# Shaping a minibinder against a DUF465 protein

The site on this DUF465 domain-containing protein from Pseudomonadota poses a problem of mixed chemistry. A helix exposes valine and leucine side chains among lysines, arginines and glutamates, and a neighboring loop presents a tyrosine. A binder has to cover the nonpolar surface while accommodating charges of both signs.

Target sequence: MFPEYRELISALKGNHKRFDSLFEKHNKLDHEIKRIEDEFGSAYSTKVVRLKLEKLEIKREIQKLLEDESEKGER

The starting design is a 79-residue minibinder that meets this site with its second and fourth helices.

Starting sequence: GESFYEKLLRLHKKVLTEDEVDVLRYVVRIFERQGIGELTLATLDRVIAAVKKPEEREILEMVKRRYRRFEGVIAAAAQ

This is the structural model for those sequences.
Amino acid sequence: MFPEYRELISALKGNHKRFDSLFEKHNKLDHEIKRIEDEFGSAYSTKVVRLKLEKLEIKREIQKLLEDESEKGER
Amino acid sequence: GESFYEKLLRLHKKVLTEDEVDVLRYVVRIFERQGIGELTLATLDRVIAAVKKPEEREILEMVKRRYRRFEGVIAAAAQ
């Protein structure tokens, strides 16, 4: 996720509470989706789609945080 | 020729994430059932009011919060 911010993500992990919370929530959603898809083989069930939408919302929050932090570090 | 689904698949690799494509396929199936072939804020509100299943309505309301992202892609696919 966000390979273009790999170095920034490494710097934020363990050092930024909101980033850590969002990152953990995204990972939990991703694992739950994969578990359901592996067990039931359906990418389009209502439950999976709801979880994917939640994951997309968290990803957007992480992206905005990374963009904001990246702007602070530009010189 | 090309169906709405075929346009979504063609754009998948260029602009949409795999999760976004899956969400749009789910939404398109609901819209087709309602006889609606375009995604706008107005058509989304109409379908939200028309669907009978609460779980489908919840998904559509979540899609509405992301409306600008999906509307642009669907408009591009209609070209």
């Amino acid at each position: 996720m966000f390979p273009e911010y790999r170095e920034l993500i490494s710097a934020l992990k363990g050092n930024h509470k909101r980033f850590d919370s969002l990152f953990e929530k995204h990972n939990k959603l991703d694992h739950e989706i994969k578990r359901i898809e592996d067990e039931f083989g359906s990418a389009y069930s209502t439950k999976v789609v709801r979880l994917k939408l939640e994951k997309l919302e968290i990803k957007r929050e992480i992206q905005k945080l990374l963009e904001d932090e990246s702007e602070k570090g530009e010189r | 020729g090309e169906s709405f689904y075929e346009k979504l698949l063609r754009l998948h690799k260029k602009v949409l994430t795999e999760d976004e494509v899956d969400v749009l396929r789910y939404v398109v199936r609901i819209f087709e059932r309602q006889g609606i072939g375009e995604l706008t804020l107005a058509t989304l509100d109409r379908v939200i009011a028309a669907v009978k299943k609460p779980e489908e309505r919840e998904i559509l309301e979540m899609v509405k919060r992301r409306y600008r992202r999906f509307e642009g892609v669907i408009a591009a696919a209609a070209q």

Every structure here is a prediction, and every binding outcome is inferred from those models rather than measured. Each variant is made from, and compared with, the incumbent, meaning the best design so far. Substitutions are always in the binder.

## E20→R, R25→N and Y26→R

All three positions lie in helix 2. E20 touches target L56, R25 rests against target Y44, and Y26 covers target S45, T46 and V49 while hydrogen bonding to T46.

Predicted affinity falls sharply, and the variant cannot be placed on the target with confidence. Losing the broad aromatic contact of Y26 is a plausible cause, but the three effects cannot be separated.

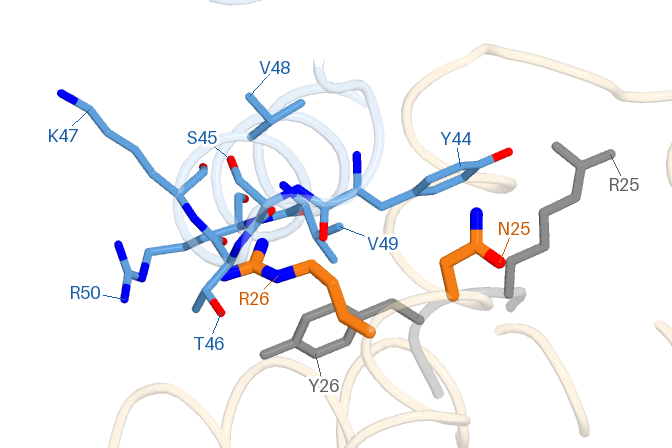
Y26→R and R25→N, laid onto the earlier design's pose near target Y44, S45, T46 and V49, with old side chains gray, new ones orange and target residues blue. In every panel, a dashed line is a polar contact in that particular model; only those that persist from model to model count as bonds in the text.

## R65→M

In helix 4, R65 forms a salt bridge with target E57. Methionine keeps a long side chain but carries no charge.

Computed binding is about the same, and the incumbent stays. M65 makes no lasting contact, and binder R66 loses its contact with target L56. The bridge seems to contribute little, as is common for ion pairs exposed to water.

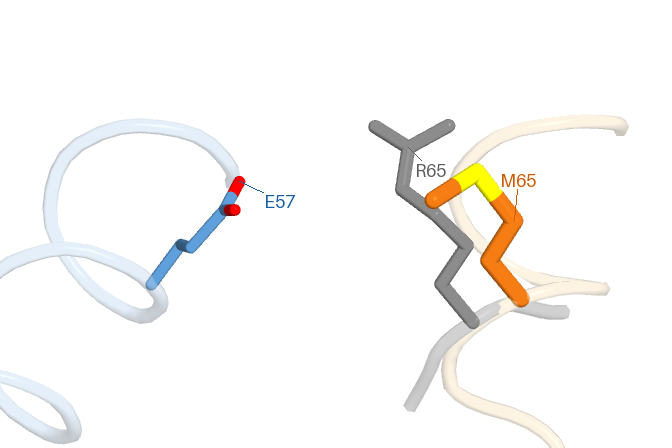
R65→M beside target E57.

## E20→W

Tryptophan puts a large ring system in place of the helix 2 glutamate that lies against target L56.

The substitution is computed to be unfavorable. No reliable pose emerges, so there are no new contacts to explain the result. The ring may simply be too bulky here.

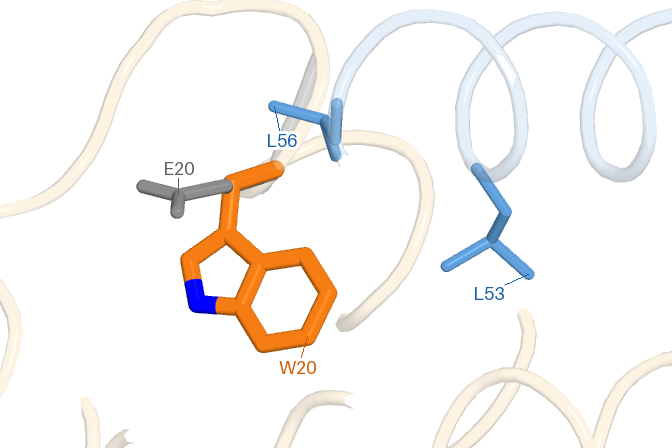
E20→W with target L53 and L56.

## V23→I

V23, in helix 2, sits against the nonpolar target residues V49 and L53. Isoleucine keeps the branched shape and adds one carbon.

Predicted affinity rises, and this variant becomes the incumbent. I23 retains both contacts and also reaches target K52, while binder Y26 gains a contact with target Y44. The extra carbon probably fills space beside the hydrocarbon stem of the lysine.

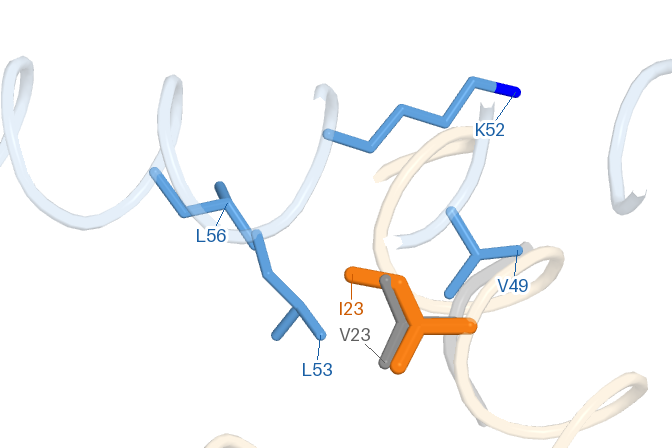
V23→I among target V49, K52, L53 and L56.

## H12→A, E18→K and R69→E

This variant shortens H12 in helix 1 and reverses the charges of E18 in helix 2 and R69 in helix 4. None of the old residues touches the target consistently.

Computed binding goes up by a large margin, and all three substitutions are carried forward. K18 forms a salt bridge with target E37, though it also lies near the positive target K52. E69 lies against target L56 and R60 and pairs with the arginine's charge. A12 makes no steady contact, and binder D22 now nestles against target K52. The reversals probably match the charges at either end of the site, although no single substitution can be credited.

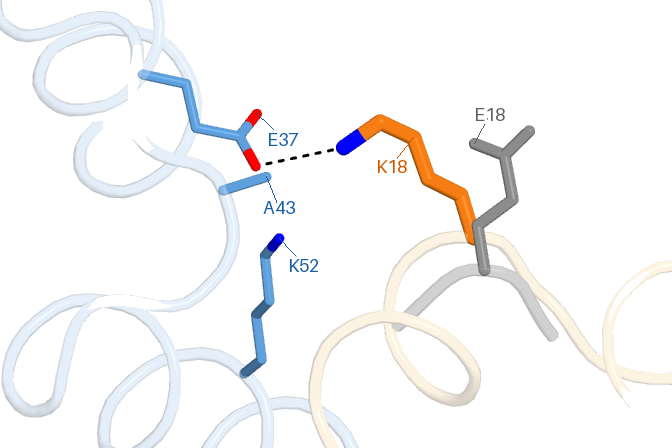
E18→K near target E37, A43 and K52.

## D22→Y, I23→L and R65→N

In helix 2, D22 touches target A43 and forms a salt bridge with target K52, close to the like charge of target E37. Its neighbor I23 contacts target K52 and L53, and R65 in helix 4 pairs with target E57.

The combination is computed to be strongly unfavorable and yields no dependable model of the complex. Since R65 could be replaced earlier at little cost, suspicion falls on the lost charge at position 22 or the altered branching at 23.

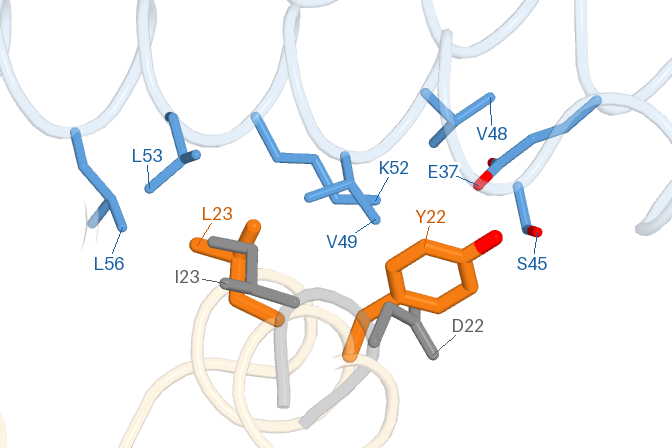
D22→Y and I23→L with target E37, V49, K52 and L53.

## M62→K, R66→Y and E69→Y

Along helix 4, M62 touches target L53, R66 lies against target E57 and the like-charged R60, and E69 contacts target L56 and bridges to R60.

Predicted affinity holds roughly level, so the incumbent is kept. Each new side chain packs against the same partners as its predecessor. Y69 gives up the salt bridge but hydrogen bonds to target K59, which also pairs with binder E20. These gains may offset the lost bridge.

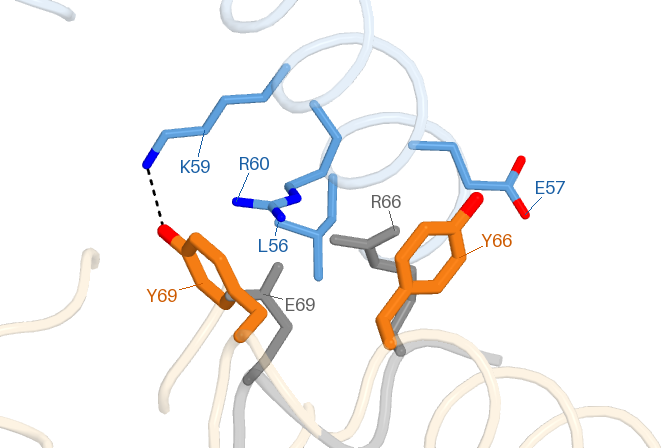
R66→Y and E69→Y facing target L56, E57, K59 and R60.

## D19→I

D19 in helix 2 forms salt bridges with target K52 and K55, though it also sits near target E37. Isoleucine offers a purely nonpolar side chain.

Computed binding goes down steeply. I19 touches target K52, K55 and L56 but cannot balance either lysine's charge. Binder K18 also loses its bridge to target E37, and binder E69 its contact with target L56. Nonpolar packing appears to be a poor replacement for a carboxylate shared between lysines.

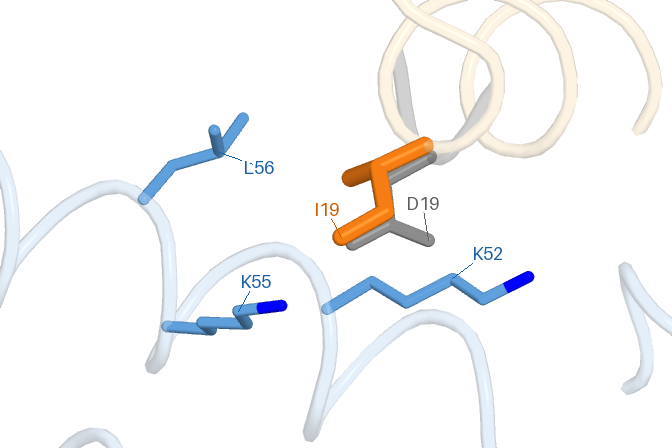
D19→I beside target K52, K55 and L56.

## I23→V, R29→L and R65→K

I23, which contacts target K52 and L53, returns to valine. Further along helix 2, R29 rests on target Y44 and hydrogen bonds to its backbone, while R65 in helix 4 bridges to target E57.

With these three together, predicted affinity falls. V23 touches only target L53, L29 stays against Y44 without the hydrogen bond, and K65 finds no regular partner. The decline fits the earlier advantage of isoleucine over valine, though the lost hydrogen bond could also matter.

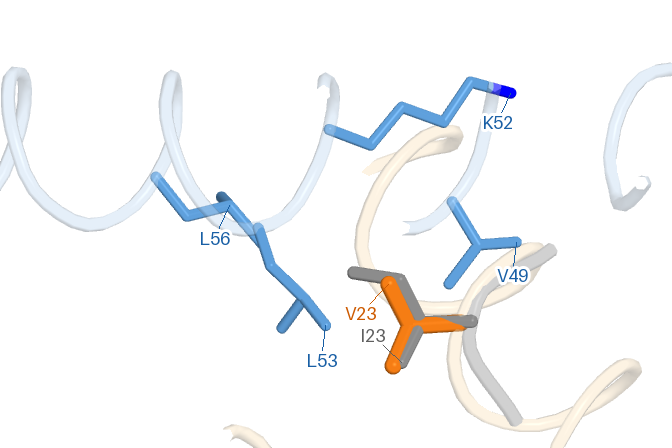
I23→V with target V49, K52, L53 and L56.

## Y26→F

Y26 in helix 2 spans target Y44, S45, T46 and V49 and hydrogen bonds to T46. Phenylalanine removes just the hydroxyl.

The change is computed to be about neutral, and tyrosine is retained. F26 covers the same residues without the hydrogen bond, which suggests that the ring supplies most of what this position contributes.

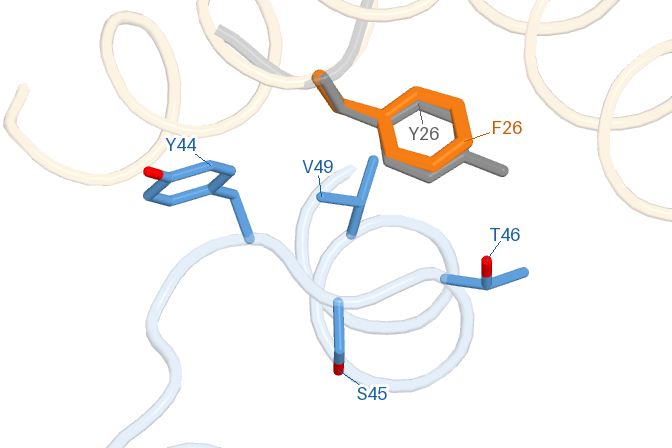
Y26→F against target Y44, S45, T46 and V49.

## K14→R

K14 belongs to helix 1 and has no persistent contact with the target. Arginine preserves its positive charge.

Computed binding is essentially unchanged, and lysine stays. R14 finds no partner either, so this conservative exchange probably goes unnoticed at the interface.

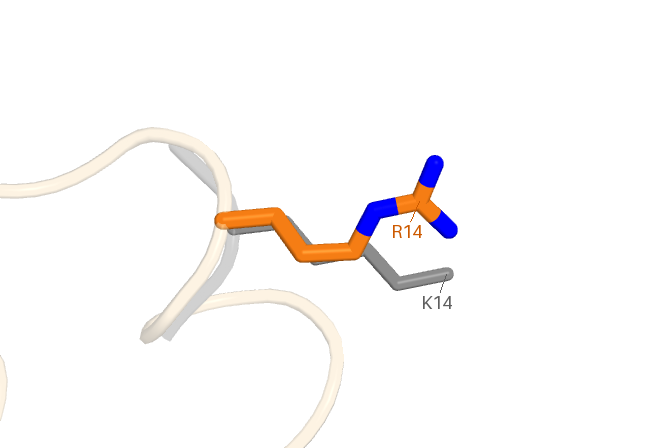
K14→R, with no target residue near enough to be drawn.

## D22→F

Here the helix 2 aspartate that touches target A43 and pairs with target K52, near target E37, is replaced on its own.

Predicted affinity falls. F22 spreads over target S45, V48, V49 and K52, but the salt bridge is gone. Binder K18 also loses its pairing with target E37, and binder R25 leaves target Y44. The aspartate seems to support a charge network worth more than the ring's added packing.

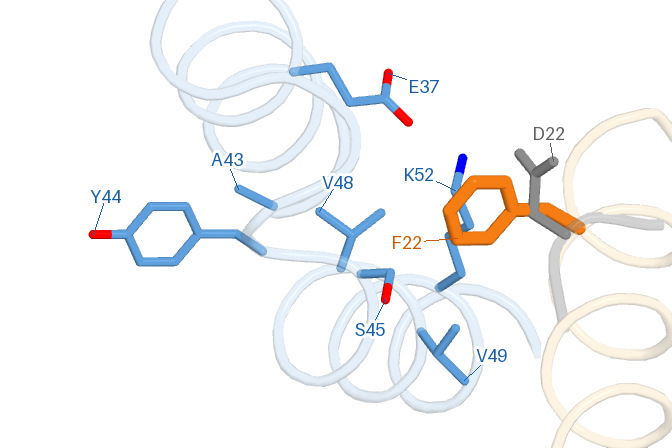
D22→F among target E37, S45, V48, V49 and K52.

## R66→M

R66 in helix 4 lies along target E57 and R60, bringing its positive charge close to another arginine. Methionine is similarly flexible but uncharged.

There is little change in computed binding, and the incumbent stands. M66 keeps both contacts and adds target L56, and binder M62 gains target R50 and E54, while binder Y26 loses target Y44. The contacts do not clearly explain why less repulsion and more packing bring no benefit.

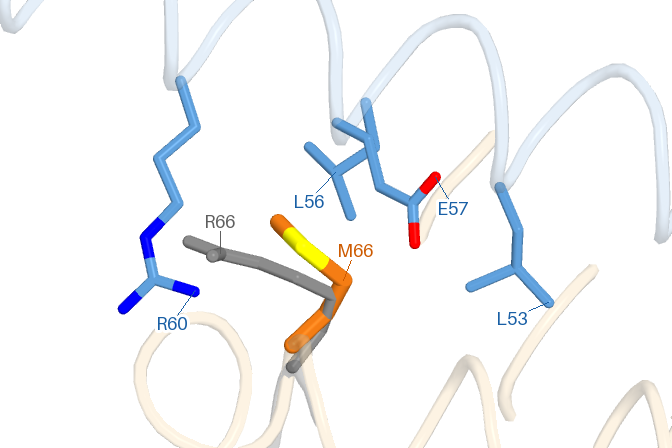
R66→M near target L53, L56, E57 and R60.

## V63→F

V63 in helix 4 is one of several binder residues around target L53. Phenylalanine is also nonpolar but considerably larger.

Predicted affinity stays about where it was, and valine is kept. F63 only grazes L53, while binder M62 picks up target R50. The added bulk appears to be tolerated without covering much more of the target.

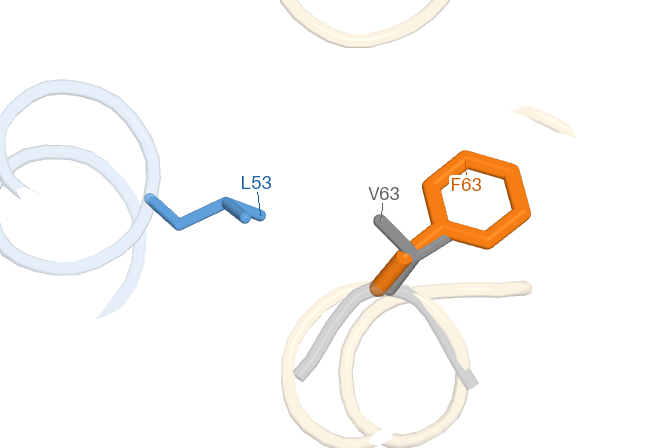
V63→F beside target L53.

## E58→G

E58 in helix 4 makes a salt bridge with target R50. Glycine removes the side chain entirely.

The substitution is computed to be roughly neutral and is not adopted. G58 has no stable target contact, and binder M62 gains one with target E54. Like the pair made by binder R65, this bridge seems dispensable.

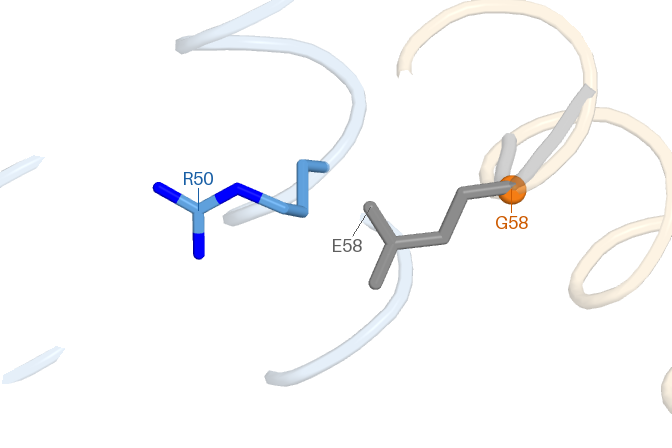
E58→G near target R50.

## E69→S

E69 in helix 4 rests against target L56 and R60 and forms a salt bridge with the latter. Serine is shorter and uncharged, though still polar.

Computed binding goes down. S69 hydrogen bonds to R60 but loses both the packing and the ion pair. Tyrosine was tolerated here alongside other substitutions, so reaching across L56 and R60 may matter as well as charge.

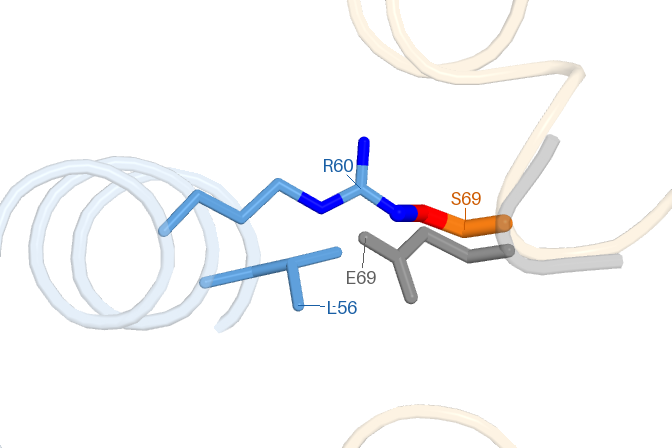
E69→S with target L56 and R60.

## The design with H12→A, E18→K, V23→I and R69→E

The best design of the series carries these four substitutions. Its predicted affinity is far above that of the start, and its interface is modelled with confidence.

Final sequence: GESFYEKLLRLAKKVLTKDEVDILRYVVRIFERQGIGELTLATLDRVIAAVKKPEEREILEMVKRRYREFEGVIAAAAQ

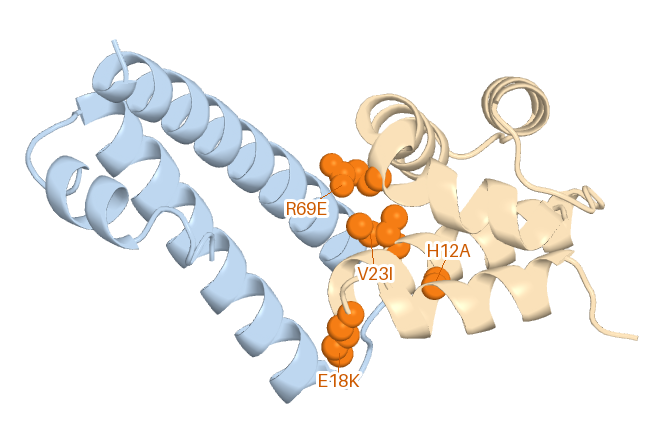
The whole final complex, with the target pale blue, the binder pale orange and the side chains that differ from the start as orange spheres.

## What this target wants from a binder

The predictions favor a nonpolar center flanked by matched charges. At the center, binder position 23 does better with isoleucine than with valine against target K52 and L53. Either tyrosine or phenylalanine serves at binder position 26, covering target Y44, S45, T46 and V49. Binder I59, M62 and V63 complete the packing around target L53, and enlarging V63 brings no computed gain.

The clearest charge preferences lie in helix 2, where binder D19 and D22 engage target K52, with D19 also reaching K55. Lysine at binder position 18, facing target E37, belongs to the favored combination but was never changed alone. At the other end, binder position 69 favors a side chain long enough to lie across target L56 and R60, with glutamate adding a complementary charge. Binder positions 58, 65 and 66 appear more forgiving.

The predictions argue against trading either aspartate for a hydrophobic residue, placing tryptophan at binder position 20, or shortening position 69 to serine. They favor filling the nonpolar center while keeping the acidic partners of the target's lysines in place.